Fitting a helical minibinder to a bacterial monooxygenase

How does a small protein grip a surface where greasy and polar groups sit side by side? On this antibiotic biosynthesis monooxygenase from a Deltaproteobacteria bacterium, the site spans helices and a loop, mixing alanine, proline and leucine with histidine, glutamine and charged residues. Covering hydrocarbon generally pays, while burying a polar group without a partner costs energy.

Target sequence: MSHITVRARCVVHPDALAPFKALVHQLSALVRAHDHGTLRYDWYFNEDETVCVLIEAYESSEATLAHLGVVAPHLGALFALCDVDFEVYGTPSPDLLAASASLPKRLFAPFELLRG

Starting binder, 63 residues: SEEEERFEEAAEALYEVLLELAEREGGSEETADRILEAVVESQSVEEMEEFYEIAKEIVEEER

Computed backbone of the complex, before any changes:
């Protein structure tokens, strides 16, 4: 199976930090409850909490699609709280590319992977 | 209806917490309104109630 890694870089709106933290907790709870193909879903702040980075890992494009279905209803709220960039690493399937077509993202194909 | 009342109560409760958070962070009623609008457009009443509980806990931890 081809793992998918996603990096979401969120520049938090200066007046929205506490609601952003609340949304992050809500998203993480959804992933814990409903998303069984997720290998990693970890949020990290820089020192002054102006930028939050989410590191995501999924066991396949299908698991990534399932995750997107769970969190998609909340992306509008996320976009109201921060400016977000997405980077996708791996070989996303055509179905995943189609489902995520409206999300601004940069794609990075495998070159040298420790585990193949 | 009962569902409409639940939604309005959840939105009002959430707004008050959002306003308090915005004021702490140098924002305004416009900030709280913008965030509430985004949540209302994207979440169910159950999700809004959950968001409220999480946001309220953050308010209480930082008082």
């Amino acid at each position: 199976m081809s793992h998918i890694t996603v990096r979401a870089r969120c520049v938090v709106h200066p007046d929205a930090l506490a609601p952003f933290k609340a949304l992050v907790h809500q998203l993480s709870a959804l992933v814990r409850a409903h998303d069984h193909g997720t290998l990693r879903y970890d949020w990290y702040f820089n020192e002054d909490e102006t930028v939050c980075v989410l590191i995501e890992a999924y066991e396949s494009s299908e698991a990534t699609l399932a995750h997107l279905g769970v969190v998609a209803p909340h992306l509008g709220a996320l976009f109201a709280l921060c400016d977000v960039d997405f980077e996708v690493y791996g070989t996303p399937s055509p179905d995943l590319l189609a489902a995520s077509a409206s999300l601004p993202k940069r794609l990075f194909a495998p070159f040298e992977l420790l585990r193949g | 209806s009962e569902e409409e009342e639940r939604f309005e109560e959840a939105a009002e409760a959430l707004y008050e917490v959002l306003l308090e958070l915005a004021e702490r962070e140098g924002g305004s009623e416009e900030t709280a309104d913008r965030i509430l609008e985004a949540v209302v457009e994207s979440q169910s009443v159950e999700e809004m109630e959950e968001f409220y509980e999480i946001a309220k806990e953050i308010v209480e931890e930082e008082r």

All structures and outcomes here are computer predictions, not measurements. Each mutant is built on the best design so far, the current lead, and compared with it.

1. Q: What do L21Y and E25P in the binder's first helix do together with I54K in its third? A: The mutant is a far poorer predicted binder. In the starting design, Leu21 lies against target Ala18 and Pro19, Glu25 hydrogen-bonds to the backbone of target Leu17 and Ala18, and Ile54 covers target Ala22, His25 and Gln26. The mutant has no reliable pose. A bulky ring, a helix-breaking proline and a charge at a packing position are all suspects.

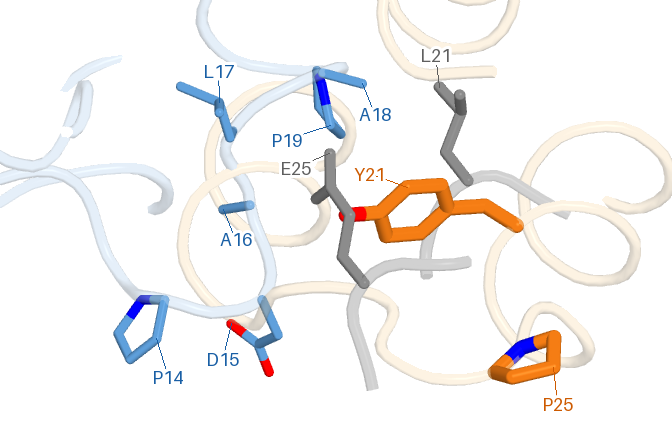
E25P and L21Y laid onto the starting pose beside target Pro14 to Pro19, with old side chains gray, new ones orange and target residues blue. Here and below, any dashes link polar atoms that lie close in one sampled model; the text follows the consensus of the predictions, so the two can differ.

2. Q: What if E25D shortens the binder's acid by one carbon? A: The ranking is essentially unchanged. Like glutamate, aspartate touches target Asp15, Leu17 and Ala18 and hydrogen-bonds to the backbone of the last two. Either length seems to reach, and the starting design stays.

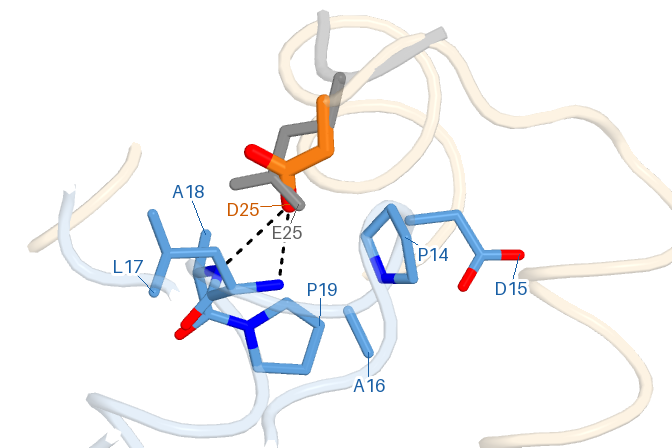
E25D beside target Pro14 to Pro19.

3. Q: How does one edit in each helix, L21M, I35D and E47Q, fare? A: It is predicted to impair binding severely, and no trustworthy pose emerges. Besides Leu21, it replaces Ile35, which rests on target Pro19 and Leu81, and Glu47, which hydrogen-bonds to target His74. Putting a carboxylate against proline and leucine is the likeliest culprit, though no edit is isolated.

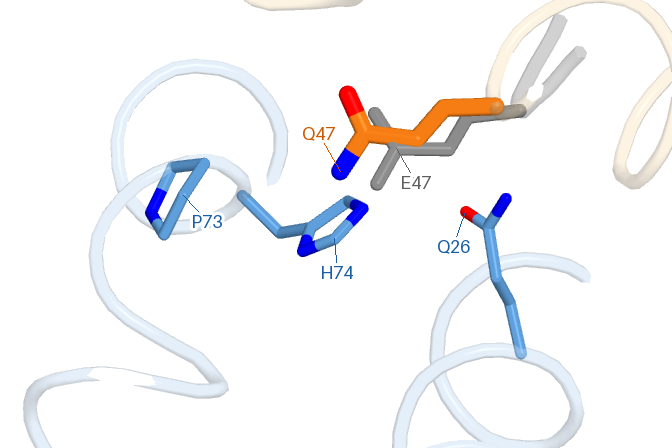
E47Q laid onto the starting pose near target Gln26, Pro73 and His74.

4. Q: What happens when E25L trades the acid for hydrocarbon? A: The result is a large predicted loss, with no dependable pose. Leucine cannot make Glu25's hydrogen bonds to the target backbone, but it also brings a bulky, forked, nonpolar tip. It may simply fit badly beside target Asp15, Leu17 and Ala18; this mutant alone cannot separate shape from bonding.

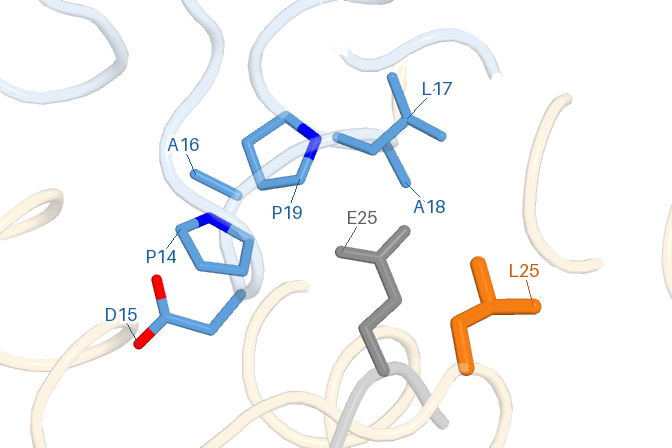
E25L laid onto the starting pose beside target Pro14 to Pro19.

5. Q: What does Q43M do in the loop before the binder's third helix? A: It is predicted to improve binding and becomes the current lead. Gln43 hydrogen-bonds to target Gln26 and leans on target His74; methionine keeps only the His74 contact. Binder Glu47 loses its hydrogen bond to His74 but now meets target Pro73, and binder Glu50 settles against target Gln26. Flexible, nonpolar methionine plausibly suits the histidine ring better than an amide does.

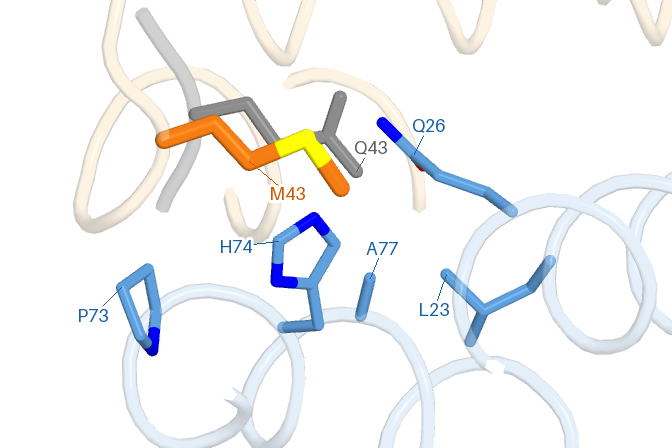
Q43M among target Leu23, Gln26, Pro73, His74 and Ala77.

6. Q: And I58M, late in the third helix? A: It ranks about level with the current lead and is not kept. Both side chains touch target Ala18, Lys21 and Ala22, so branching appears to matter little here. Elsewhere, binder Ala38 picks up target Gly76 while binder Glu50 loses its packing on target Gln26.

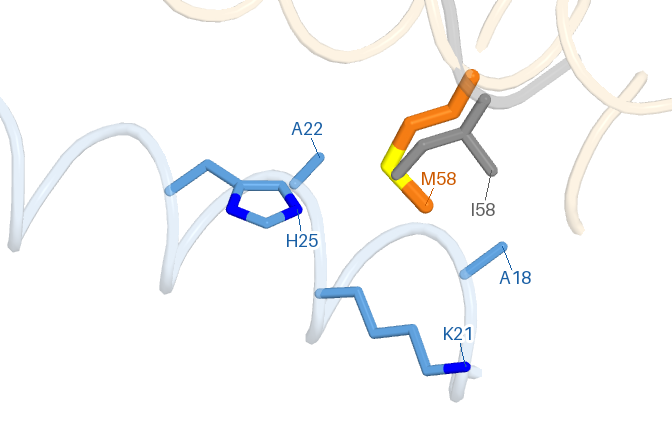
I58M near target Ala18, Lys21, Ala22 and His25.

7. Q: What comes of combining E47N, E50R and A55M in that helix? A: There is no clear predicted change, so the current lead stands. Asn47 keeps the backbone hydrogen bond to target Gln26 and the contact with target His74, but lets go of target Pro73. Arg50 only brushes Gln26, to which Glu50 hydrogen-bonds. Met55 packs against target Pro19 and Ala22, where alanine hardly reaches. Gains and losses may cancel.

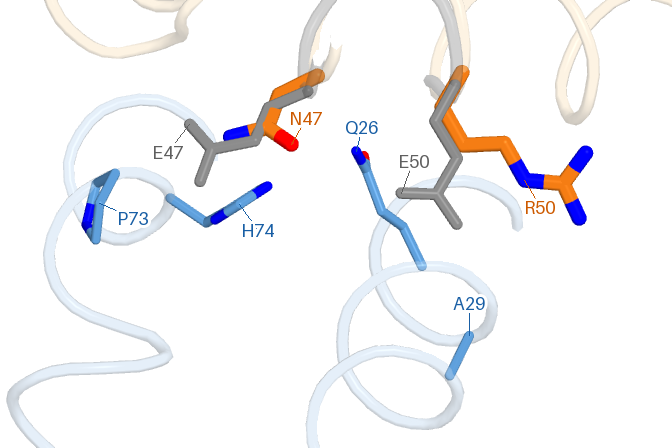
E47N and E50R near target Gln26, Ala29, Pro73 and His74.

8. Q: What about a charge at binder position 58, with I58E? A: The computed effect is neutral, and isoleucine stays. Glutamate gives up target Ala18 and Lys21, keeps target Ala22 and gains a hydrogen bond to target His25. This suggests an edge position, where a polar contact can stand in for some packing.

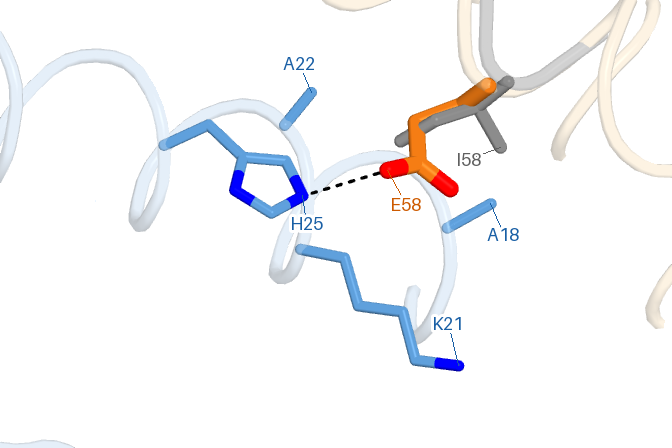
I58E near target Ala18, Lys21, Ala22 and His25.

9. Q: What does G27R do in the loop after the first helix? A: It ranks far worse. Gly27 only grazes target Asp15, whereas arginine packs on both Pro14 and Asp15. Binder Glu25 loses some backbone hydrogen bonds, but it also loses them in mutant 7 without a net penalty, so the contacts explain little. Perhaps the turn needs backbone angles that glycine adopts most easily.

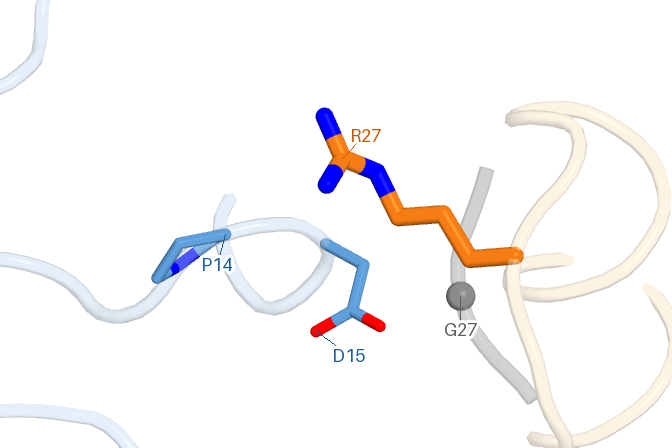
G27R beside target Pro14 and Asp15.

10. Q: How does E50L fare in the third helix? A: It is computed to be unfavorable. Leucine still lies against target Gln26 but cannot hydrogen-bond to it as Glu50 does. A polar residue may suit this spot better, although the bond itself seems negotiable: mutant 7 holds level with arginine here, alongside other edits.

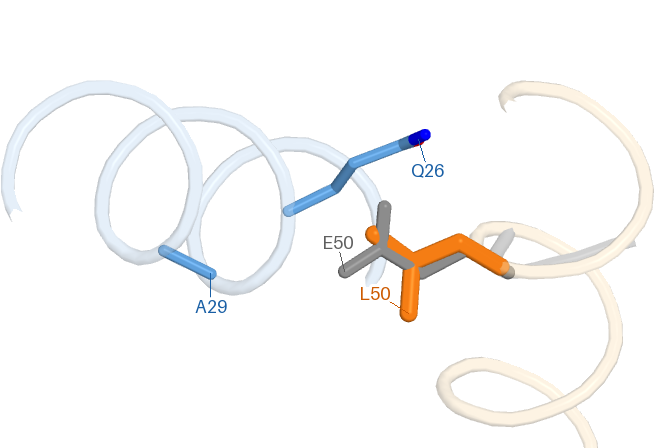
E50L near target Gln26 and Ala29.

11. Q: What follows from L21M, V39S and E61R, spread over the three helices? A: The mutant is a better predicted binder, and all three edits enter the current lead. Met21 covers target Ala18 and Pro19 as leucine does. Ser39, like valine, scarcely reaches target Ala77, and neither residue at binder position 61 has a lasting contact. Binder Ala38 gains target Gly76, while binder Ser42 loses a hydrogen bond to the backbone of target Pro73. These small shifts do not explain the gain, and no single edit can claim it.

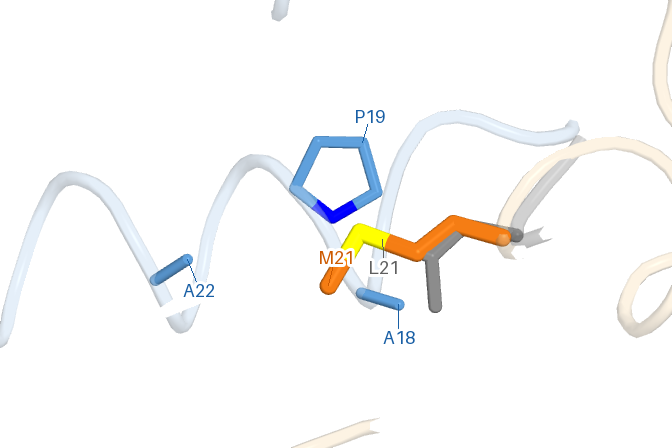
L21M near target Ala18, Pro19 and Ala22.

12. Q: What if A38M lengthens a side chain in the second helix? A: The mutant ranks worse. Methionine touches target Gly76, just as alanine does, and finds no further partner, although binder Ser28 gains a hydrogen bond to target Asp15. A glycine lets helices approach closely, so the likely lesson is that a small residue belongs opposite it.

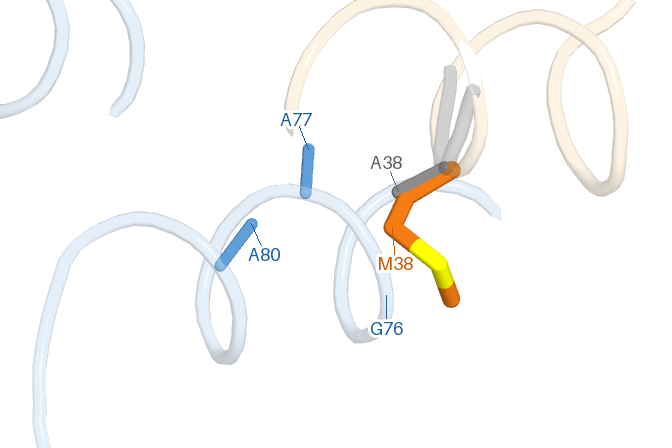
A38M near target Gly76, Ala77 and Ala80.

13. Q: How do S28Y in the first loop and T31Y and I35M in the second helix fare together? A: They bring a steep predicted loss, and the binder's placement becomes uncertain. In the current lead, Ser28 and Thr31 just skim the target around Asp15, while Ile35 sits on target Pro19 and Leu81. Two tyrosines may crowd the target loop, or methionine may fit less well than isoleucine.

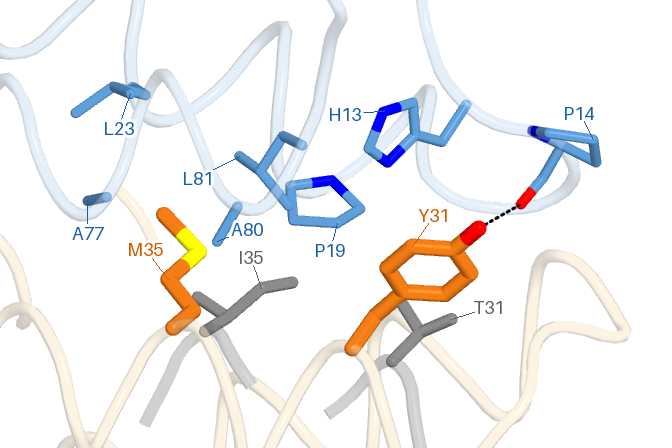
I35M and T31Y laid onto the current lead's pose near target His13, Pro14, Pro19, Leu23, Ala77, Ala80 and Leu81.

14. Q: What does A22V do in the binder's first helix? A: It yields a predicted gain and joins the current lead. The binder's alanine has no persistent contact, whereas valine lightly touches target Asp15 and Pro19. Binder Leu18 also comes to rest on Pro19. The added methyl groups probably fill a little space and help seat the helix.

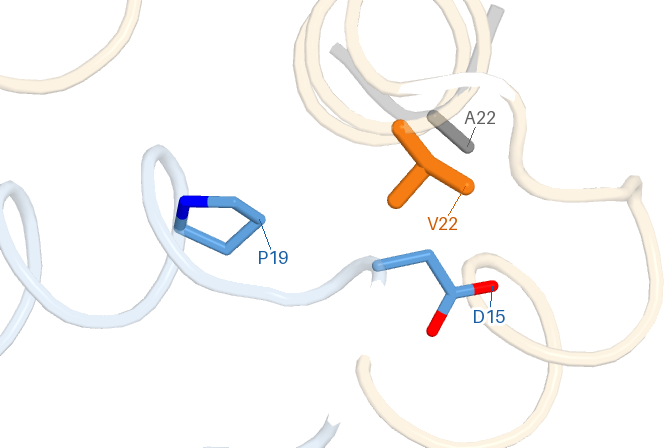
A22V beside target Asp15 and Pro19.

15. Q: What if I54A trims a side chain in the third helix? A: It is predicted to impair binding. Ile54 spans target Ala22, His25 and Gln26, but alanine reaches only Ala22. The likely cost is leaving that stretch of target helix uncovered, so isoleucine stays.

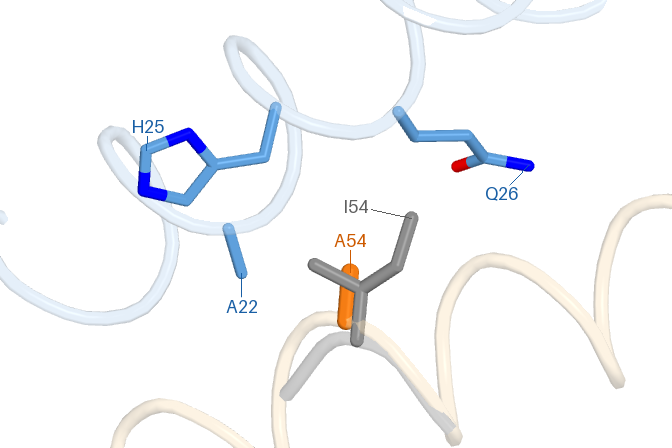
I54A near target Ala22, His25 and Gln26.

16. Q: What do V22R and E25K in the first helix do with R34Q in the second? A: This is a much poorer predicted binder, without a credible pose. It removes Val22's light touch on target Asp15 and Pro19, Glu25's bonds to the backbone of target Ala16 to Ala18, and the arginine that bonds to the backbone of target Ala80. Positive charges near Asp15 might look attractive, but these long side chains may lack room. The blame cannot be apportioned.

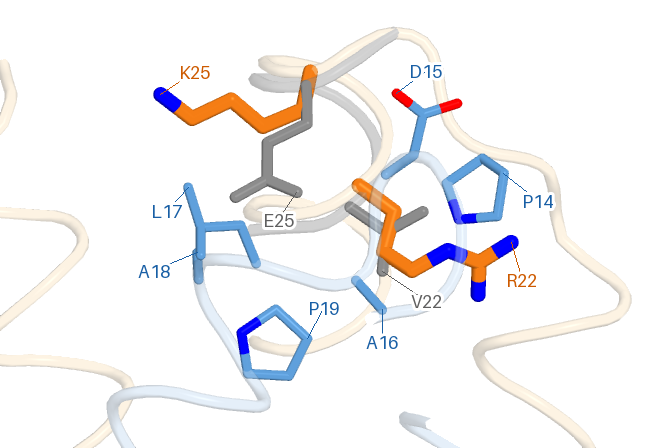
E25K and V22R laid onto the current lead's pose beside target Pro14 to Pro19.

17. Q: What happens when E25A leaves only a methyl group at that position? A: It is computed to be favorable and becomes the current lead. Alanine loses all of Glu25's backbone hydrogen bonds and keeps only the contact with target Asp15, against which binder Val22 now packs. So those bonds are dispensable, at least in this background. Alanine may win by removing an acid beside Asp15 and favoring the helix, without the bulk that plausibly undoes leucine in mutant 4.

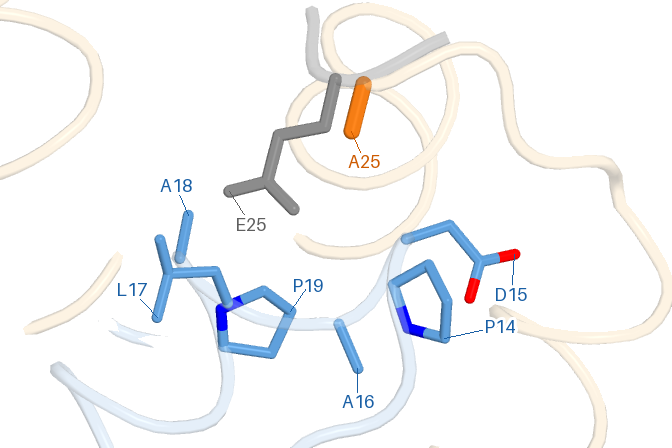
E25A beside target Pro14 to Pro19.

18. Q: What does M21I, one turn earlier, do? A: It ranks much worse, and no convincing pose remains. Met21 lies over target Ala18 and Pro19, as the original leucine does. Isoleucine is just as greasy but branches right beside the backbone, which may spoil the fit or the helix. Methionine stays.

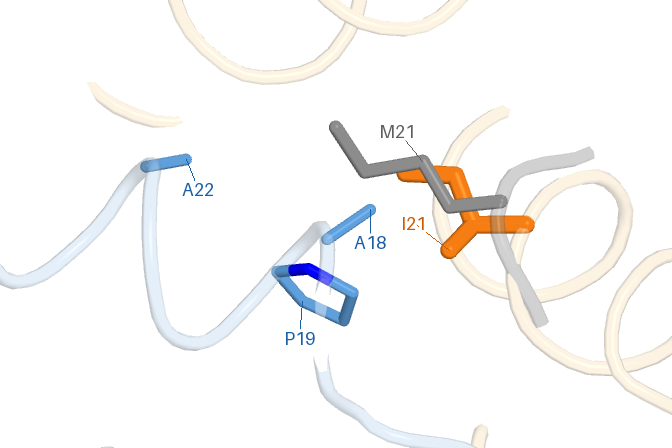
M21I laid onto the current lead's pose near target Ala18, Pro19 and Ala22.

19. Q: And I54M in the third helix? A: Predicted binding is about the same, so the edit is not kept. Methionine covers target Ala22, His25 and Gln26 as isoleucine does, and binder Ile58 adds a contact with His25. Taken with I54A, this suggests that reach matters here more than exact shape.

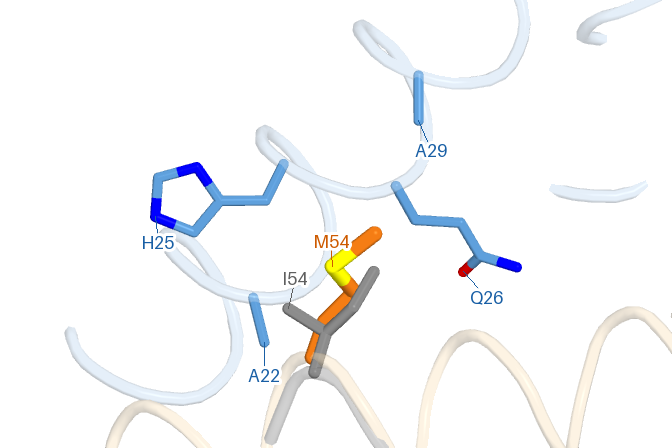
I54M near target Ala22, His25, Gln26 and Ala29.

The best design overall is mutant 17, carrying L21M, A22V, E25A, V39S, Q43M and E61R. It is a far better predicted binder than the starting design, and its interface is modelled with confidence.

Final binder: SEEEERFEEAAEALYEVLLEMVERAGGSEETADRILEASVESMSVEEMEEFYEIAKEIVERER

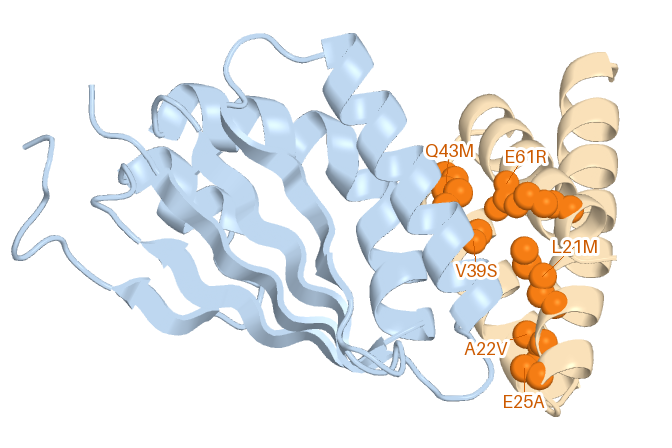
The whole final complex, with the target pale blue, the binder pale orange and side chains that differ from the start as orange spheres.

So what does this target want? The predictions favor a largely nonpolar face of well-matched sizes. Binder Leu18, Met21 and Ile35 gather around target Pro19, with Ile35 also reaching Leu81. Phe51, Ile54 and Ile58 cover the target helix from Lys21 to Gln26; position 54 needs a sizeable hydrophobic side chain, while 58 is more forgiving. Opposite target His74, methionine is favored over glutamine at binder position 43.

Near target Asp15, the predictions favor compact binder residues, Val22, Ala25 and Gly27, with Thr31 supplying a hydrogen bond. Binder position 38 does better small against target Gly76. At target Gln26, binder residue 47 bonds through its backbone, and position 50 seems best left polar.

The edits they disfavor on their own are isoleucine at 21, leucine at 25 or 50, arginine at 27, methionine at 38 and alanine at 54. Charges at 35 or 54 and bulky additions near the target loop are also suspect, though they appear only in combinations.